# Nanobody substitutions at an aromatic face of a phage tail protein

A methionine flanked by phenylalanines marks the binding site on the target, a phage tail protein. The site is built largely from β-strands, with charged side chains bordering its nonpolar surface.

Target sequence: MTTKIIAVSGGFYFFGTEVKAPDGYVSLKSAAMFGGFGGGKGLPGVSRGDKSATVTLDRFDADEELFFPLTAVFAVMPSIDLYAFKGTTIR

Starting nanobody (VHH): EVQLVESGGGLVQAGGSLRLFCAASGFTLGNSLMAWLRQAPGKRREWVALIAGDVPLAYADSVKDRFTISRDNAKNTVSLQMNSLKPEDTAIYFCARRLSDGSWLWGQGTQVTVSS

Predicted structure:
């Protein structure tokens, strides 16, 4: 999967398409920040697209690539395409 | 009144530097999630940089390695150091604070103009 959820410092999460990045970074295309999520199974349930899962995404610019310094990234996990997910609200 | 006020914008030659400031009025920034965004003529508003507490979280590709976001809680400000400026950086720069309900509080913006 090229679509990923990343966990970053301060307890925040981002979704996007992982693309090539310079050493020391993770890069996401079409990034969105999580506004919140639910559905009883937490973040893994969202990443799998569980029927009960919900997520709110803040998306500013579809063409944007964001570069996350690896020192701020705690985890990178595979995800379904949350822009296509029925449980997603985009703001 | 609760607001964010940007300052430090102006006219600068290509290759130069500017430092933008975002000051909170009527509340304390604390460790809140703060962002800089910009809007160039004819373009959509785009993310520039994000910070949570004292940790820079992300930079847009176009500004990576040239811009640095930082927070000074003693002064109740977030700043954006902009080095090696290019004409393409010409835009109105906005500061934003993530609110507890998931929405954003926006400043009114400061103009940055980079001449060649």
């Amino acid at each position: 999967m090229t679509t990923k959820i990343i966990a970053v410092s301060g307890g925040f999460y981002f979704f996007g398409t992982e693309v090539k990045a310079p050493d020391g970074y993770v890069s996401l295309k079409s990034a969105a920040m999580f506004g919140g999520f639910g559905g009883g199974k937490g973040l893994p349930g969202v990443s799998r697209g569980d029927k009960s899962a919900t997520v709110t995404l803040d998306r500013f610019d579809a063409d944007e690539e964001l570069f996350f310094p690896l020192t701020a990234v705690f985890a990178v996990m595979p995800s379904i395409d949350l822009y296509a997910f029925k449980g997603t609200t985009i703001r | 009144e609760v607001q964010l006020v940007e300052s430090g914008g102006g006219l600068v030659q290509a290759g130069g530097s500017l430092r933008l400031f975002c000051a909170a009025s009527g509340f304390t920034l604390g460790n809140s999630l703060m962002a800089w965004l910009r809007q160039a003529p004819g373009k959509r508003r785009e993310w520039v940089a994000l910070i949570a507490g004292d940790v820079p979280l992300a930079y847009a590709d176009s500004v990576k390695d040239r811009f640095t976001i930082s927070r000074d809680n003693a002064k109740n400000t977030v700043s954006l150091q902009m080095n090696s400026l290019k004409p393409e950086d010409t835009a109105i720069y906005f500061c934003a604070r993530r609110l507890s309900d998931g929405s954003w509080l926006w400043g009114q913006g400061t103009q940055v103009t980079v001449s060649s």

All structures and substitution effects described here come from computation, and none has been measured experimentally. Each step modifies the reference, meaning the best design so far, and is compared with it. Numbering is sequential along each chain and follows no antibody scheme.

## CDR2 and the central nonpolar patch

Step 1, Leu57Ala in CDR2, is predicted to be deleterious. Leu57 rests against target Val8 and Ser9, and the alanine variant has no reliably modelled binding mode. A methyl group is probably too short to cover this surface.

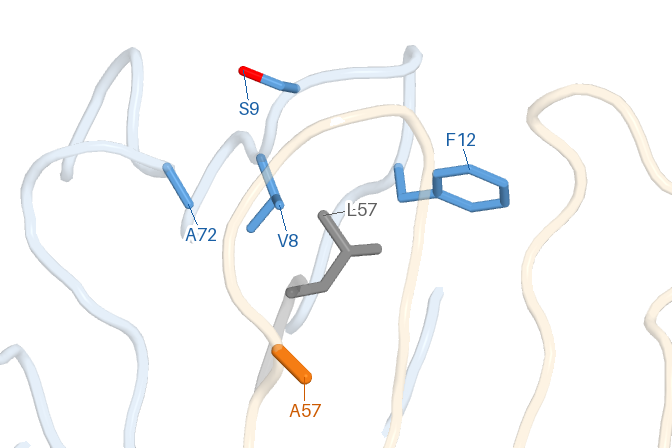
Leu57Ala, with the old side chain in gray, the new one in orange, and target Val8, Ser9, Phe12 and Ala72 in blue. These views use one predicted model apiece and draw its polar contacts as dashes; only those that persist from model to model count as bonds in the text.

Step 2 combines Ala58Tyr in CDR2 with Arg98Ala in CDR3 and is predicted to impair binding. Binder Ala58 contacts target Leu66 and Phe68, while Arg98 lies against target Met33 and forms a salt bridge with target Asp58. The variant cannot be placed with confidence, and either substitution could be responsible.

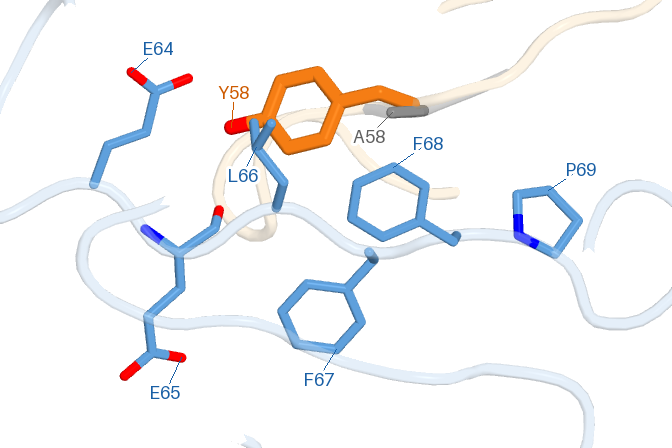
Ala58Tyr overlaid on the reference pose, beside target Leu66, Phe67 and Phe68.

Ala58Tyr alone, in step 3, is predicted to be deleterious. The binding mode is again uncertain, suggesting that a large ring does not fit against target Leu66 and Phe68. Tyrosine is thus enough to cause a loss, while the effect of Arg98Ala remains unresolved.

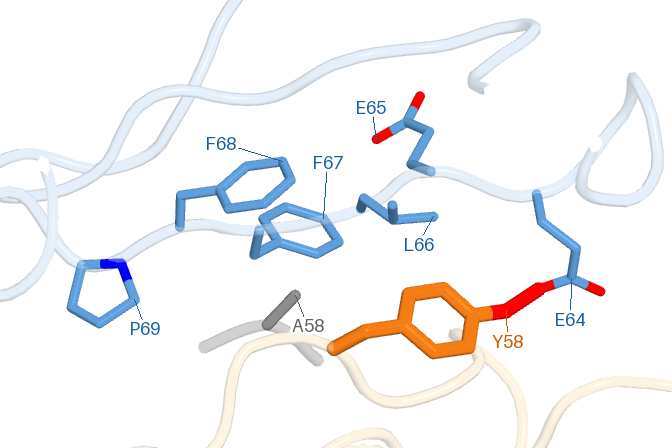
Ala58Tyr beside the target segment from Glu64 to Pro69.

Step 4 introduces Leu33Tyr in CDR1, which is predicted to impair binding. Binder Leu33 meets target Phe12 and Met33, and no dependable complex emerges with tyrosine. Its rigid, hydroxyl-bearing ring may fit this nonpolar patch poorly.

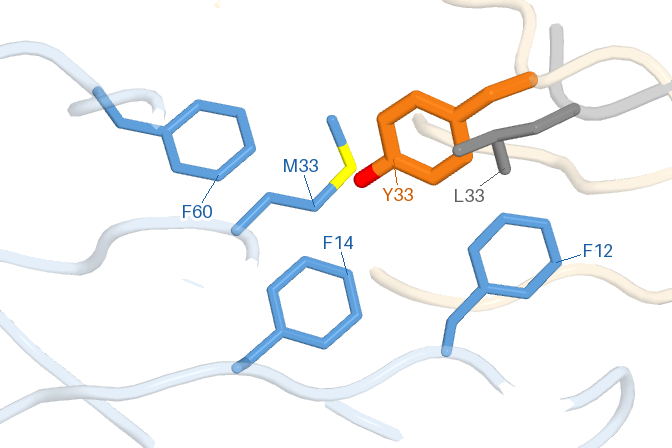
Leu33Tyr with target Phe12, Phe14, Met33 and Phe60.

In step 5, the CDR2 substitution Leu50Asp is predicted to be strongly deleterious. Leu50 contacts target Phe14, whereas the variant has no well-defined placement. Burying a carboxylate beside an aromatic ring would strip it of water without supplying a partner charge, a likely cause of the loss.

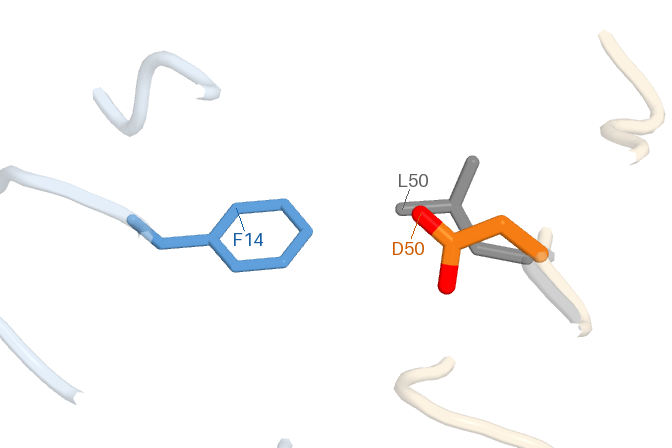
Leu50Asp overlaid on the reference pose, next to target Phe14.

Leu33Met, in step 6, is predicted to be neutral and is not retained. The new methionine keeps leucine's contacts with target Phe12 and Met33, so a flexible nonpolar side chain of similar size appears to serve equally well.

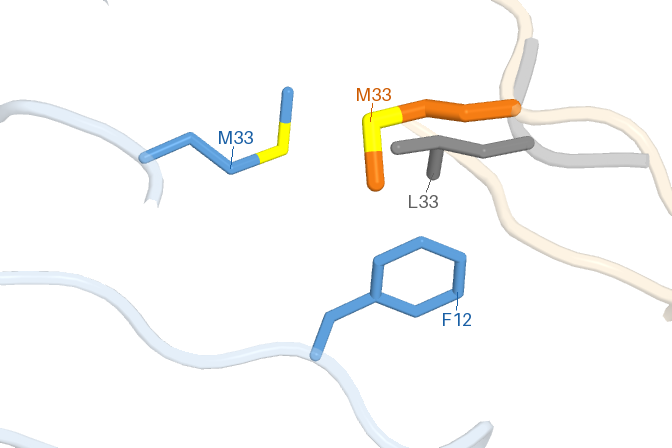
Leu33Met with target Phe12 and Met33.

## CDR2, CDR3 and the charged border

Step 7 pairs Ala52Gly in CDR2 with Trp104Phe in CDR3, and the pair is predicted to be deleterious. Ala52 touches target Phe12, while Trp104 has no persistent target contact in this reference. The variant's binding mode is uncertain. Glycine removes a methyl group and may loosen CDR2, but the smaller ring at position 104 could also contribute.

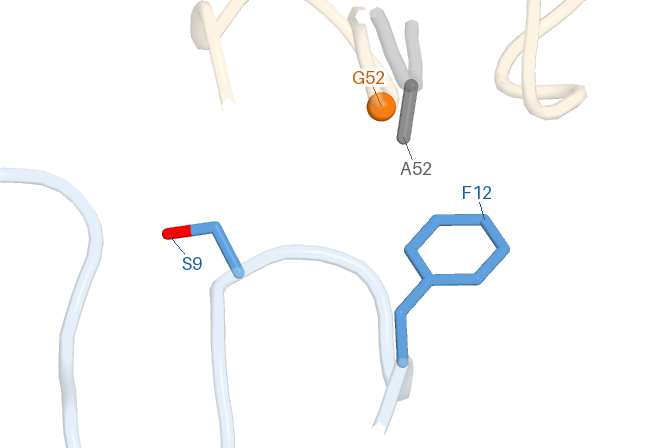
Ala52Gly near target Ser9 and Phe12.

Step 8, Arg98Glu, is predicted to impair binding severely, leaving the starting design as the reference. Arg98 pairs with target Asp58 but also lies near the like charge of target Arg91. Reversing its charge yields no reliable complex, possibly because repulsion from target Asp58 outweighs any attraction to Arg91.

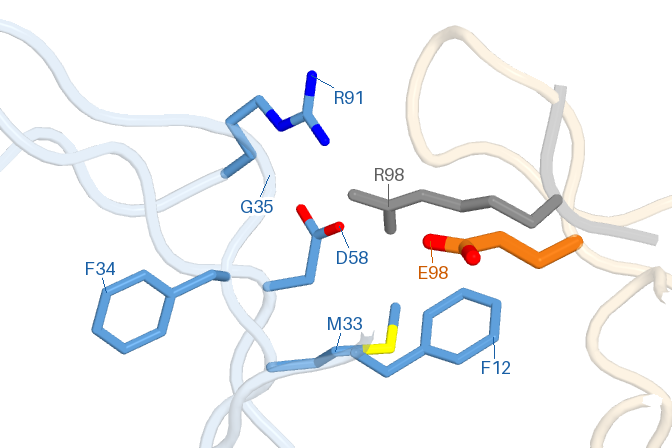
Arg98Glu with target Met33, Asp58 and Arg91.

Step 9 combines Leu50Val and Val55Thr in CDR2 and is predicted to be strongly beneficial, so this variant becomes the reference. The shorter Val50 gives up steady contact with target Phe14. Val55 lies against target Ser9, whereas Thr55 only grazes Ser9 and Ala72.

The new contacts arise in the framework. Binder Trp47 forms a main-chain hydrogen bond with target Phe60, binder Asp61 meets target Glu65, and binder Ser62 gains a backbone hydrogen bond to target Glu64. Meanwhile, the binder loses the Arg98 salt bridge, the Lys64 contact with target Pro22 and the Asp65 hydrogen bond to target Tyr25. The nanobody may be settling into a better position, although neither substitution can be credited alone.

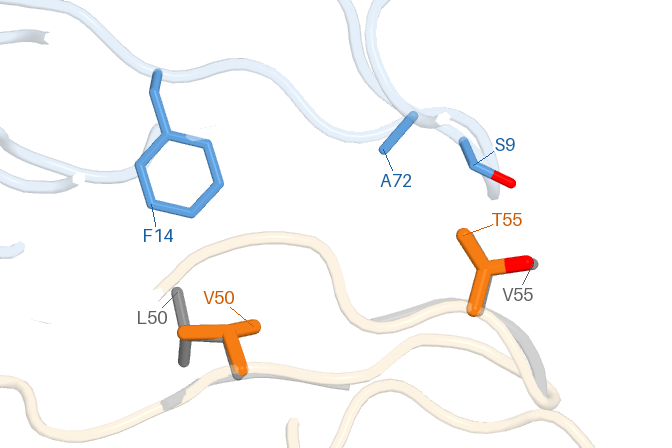
Leu50Val and Val55Thr with target Ser9, Phe14 and Ala72.

## The strand edge and the CDR3 loop

Tyr59Ile in CDR2, step 10, is predicted to improve binding and is carried forward. Both residues form a main-chain hydrogen bond with target Phe67. Elsewhere, Trp47 gains a hydrogen bond to the backbone of target Ala31 and the Arg98 salt bridge returns, although binder Asp61 approaches the like charge of target Glu64. The β-branched isoleucine favors an extended backbone and may steady the pairing with the target strand.

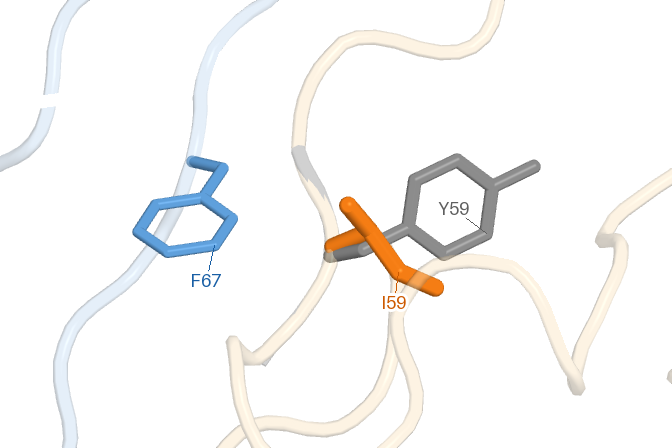
Tyr59Ile beside target Phe67.

Step 11, Ser100Arg in CDR3, is predicted to be deleterious. Neither residue makes lasting contact with the target, but nearby Arg98 loses its salt bridge to target Asp58. The added charge may disturb the loop. Since the same bridge disappears in beneficial step 9, its loss is an incomplete explanation.

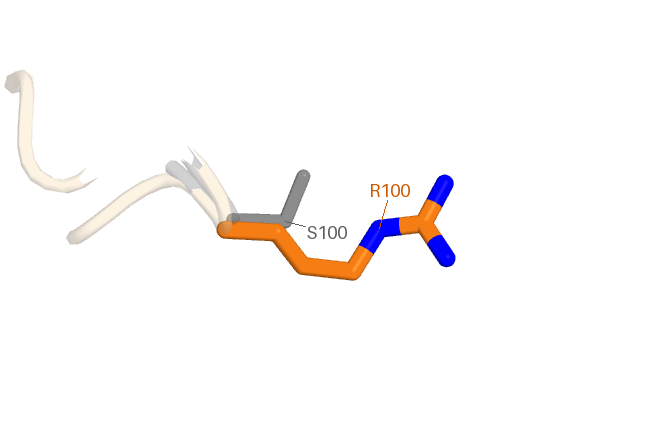
Ser100Arg, with no target residue close enough to be drawn.

Together, Gly102Val and Trp104Lys in step 12 are predicted to impair binding severely. In the current reference, Gly102 makes a backbone hydrogen bond to target Arg91, and Trp104 now rests against target Met33 and Asp58, hydrogen-bonding to the latter. The variant cannot be positioned reliably. Valine may restrict the loop's shape, and lysine lacks the broad indole surface.

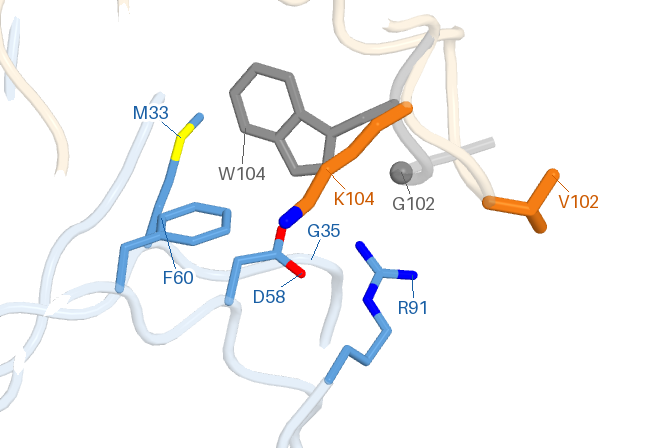
Gly102Val and Trp104Lys overlaid on the reference pose, with target Met33, Asp58 and Arg91.

## The phenylalanine cluster and its margins

Step 13, Leu33Phe, is predicted to be strongly deleterious. Phenylalanine keeps the contacts with target Phe12 and Met33 and also reaches Phe14, so the contacts alone do not explain the loss. Taken with the tyrosine result, it suggests that a rigid ring has an unsuitable shape here.

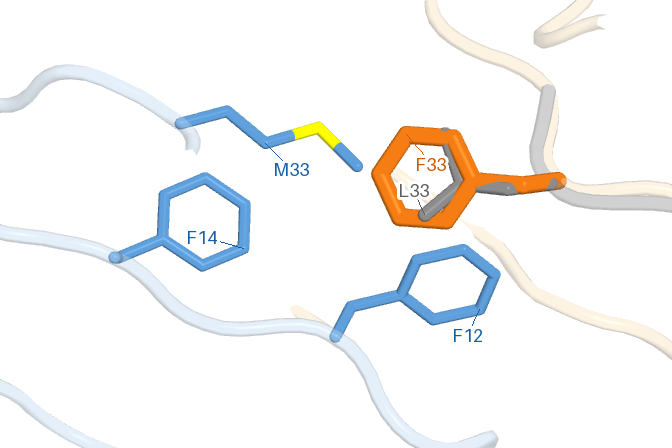
Leu33Phe with target Phe12, Phe14 and Met33.

Step 14 joins Ile59Lys with Gly102Ile, and a large impairment is predicted. The original residues bond through their backbones to target Phe67 and Arg91, respectively, and the variant has no trustworthy modelled pose. Losing β-branching at position 59 or adding bulk at 102 could disturb these bonds, but the effects are not separable.

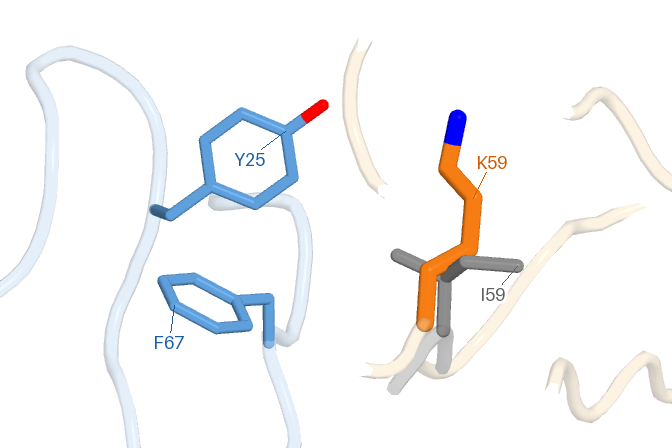
Ile59Lys near target Tyr25 and Phe67.

Leu57Asn with Ala58Ile, in step 15, is predicted to be strongly deleterious. The polar Asn57 leaves target Val8 and Ser9 and only brushes Phe67, Phe68 and Pro69. Ile58 extends alanine's contact with target Phe68 to Phe14 and Leu66, and binder Asp61 no longer lies near target Glu64. These apparent gains may be outweighed by the missing leucine, by crowding at position 58, or by both.

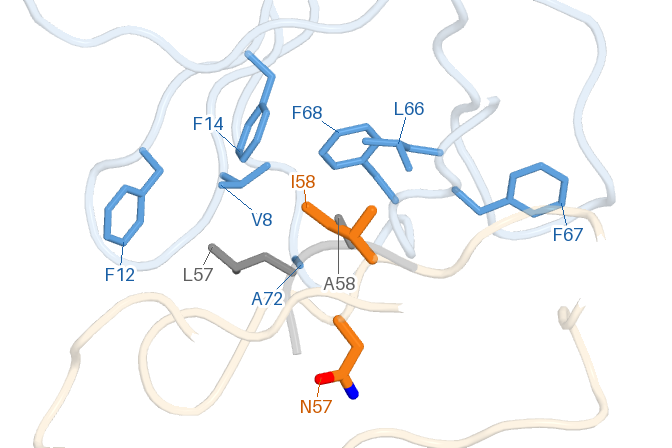
Leu57Asn and Ala58Ile with target Val8, Phe14, Leu66, Phe67 and Phe68.

Step 16, Pro56Leu in CDR2, is predicted to be beneficial and gives the new reference. Proline makes only glancing contact with target Pro69 and Ala72, whereas leucine sits against Pro69. Its longer nonpolar reach or freer backbone may explain the gain, which comes despite losing the Ala52 contact with target Phe12 and the Arg98 salt bridge.

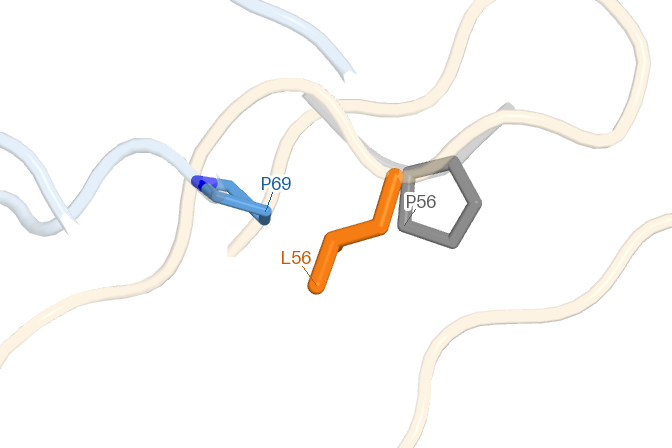
Pro56Leu beside target Pro69.

## Around target Met33

In step 17, Leu33Arg and Trp104Leu are jointly predicted to impair binding severely. Both original residues contact target Met33, and the variant's binding mode is unresolved. Arginine would bring charge into a nonpolar patch, while leucine cannot reproduce tryptophan's hydrogen bond to target Asp58. Either change may contribute.

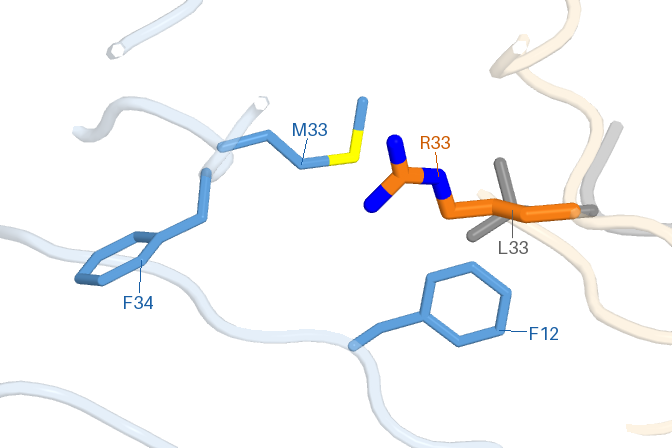
Leu33Arg with target Phe12, Met33 and Phe34.

Step 18, Ile59Leu with Arg98Leu, is predicted to be deleterious. Leu59 preserves the main-chain bond to target Phe67. Leu98 keeps contact with target Met33 and adds Phe12, but lacks arginine's hydrogen bond to the target Phe34 backbone. Trp47 also loses its bond to target Ala31, while binder Lys64 regains target Pro22. The added packing apparently fails to offset the lost hydrogen bonds, though each substitution's share is unknown.

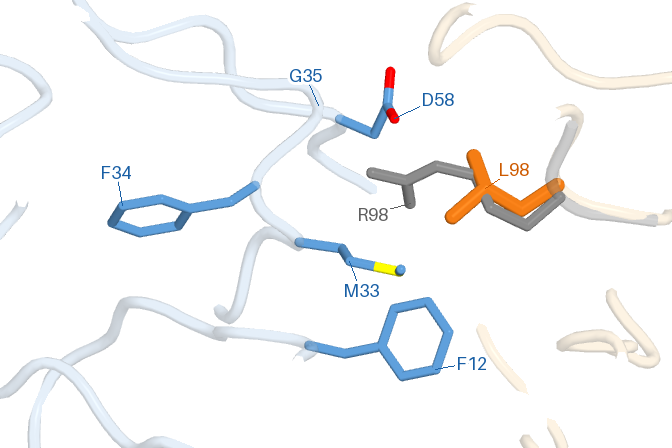
Arg98Leu with target Phe12, Met33, Phe34 and Asp58.

Leu33Lys, in step 19, is predicted to be strongly deleterious. Lysine still touches target Phe12 and bonds to the backbone of target Gly10, but leaves target Met33. The Arg98 salt bridge returns, while Trp47 and Leu57 lose contact with target Phe14 and Val8, respectively. Accommodating the charge probably disrupts the surrounding nonpolar packing.

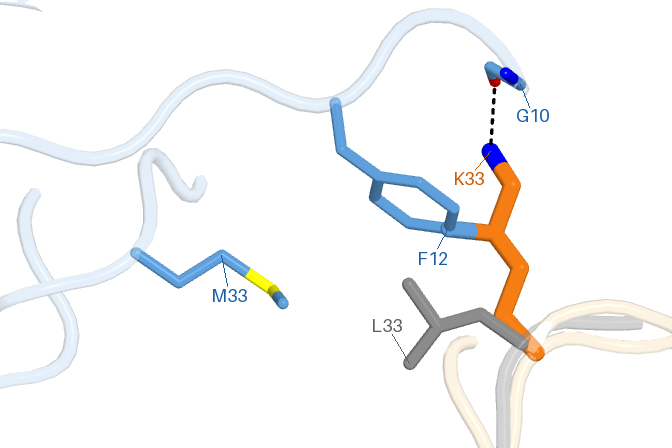
Leu33Lys with target Gly10, Phe12 and Met33.

## The whole interface

The best design is the reference from step 16. It carries Leu50Val, Val55Thr, Pro56Leu and Tyr59Ile, has a confidently modelled interface, and is predicted to bind far better than the starting nanobody.

Final sequence: EVQLVESGGGLVQAGGSLRLFCAASGFTLGNSLMAWLRQAPGKRREWVAVIAGDTLLAIADSVKDRFTISRDNAKNTVSLQMNSLKPEDTAIYFCARRLSDGSWLWGQGTQVTVSS

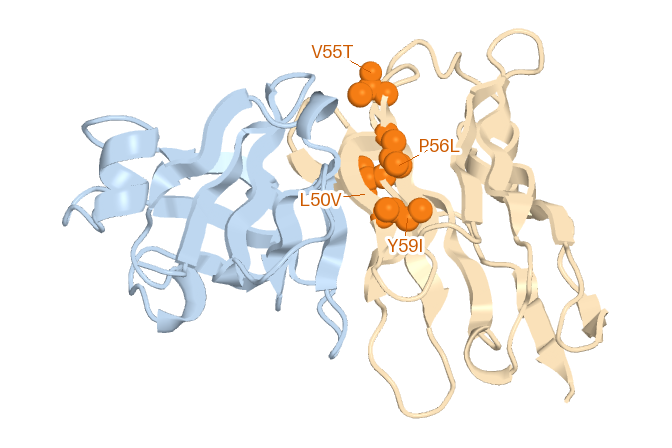
The final complex, with the target in pale blue, the binder in pale orange and side chains that differ from the start as orange spheres.

The predictions favor a binder that meets this aromatic face with aliphatic side chains of matching size in CDR1 and CDR2. That means leucine or methionine at position 33 against target Phe12 and Met33, Leu56 against Pro69, Leu57 against Val8 and Ser9, and a small Ala58 against Leu66 and Phe68. Val50 and Thr55 are favored as a pair. Binder Ile59 and Asp61 pair through their backbones with target Phe67 and Glu65, while framework Leu37, Trp47 and Trp106, which remain untested, cover target Phe60.

In CDR3, the predictions favor keeping Arg98, Gly102 and Trp104, which hydrogen-bond to target Phe34, Arg91 and Asp58, respectively, although much of that evidence comes from paired substitutions. The Arg98 salt bridge itself appears dispensable. The predictions disfavor aromatic rings at binder positions 33 and 58, positive charge at 33 or 100, acidic residues at 50 or 98, and shortening of Leu57.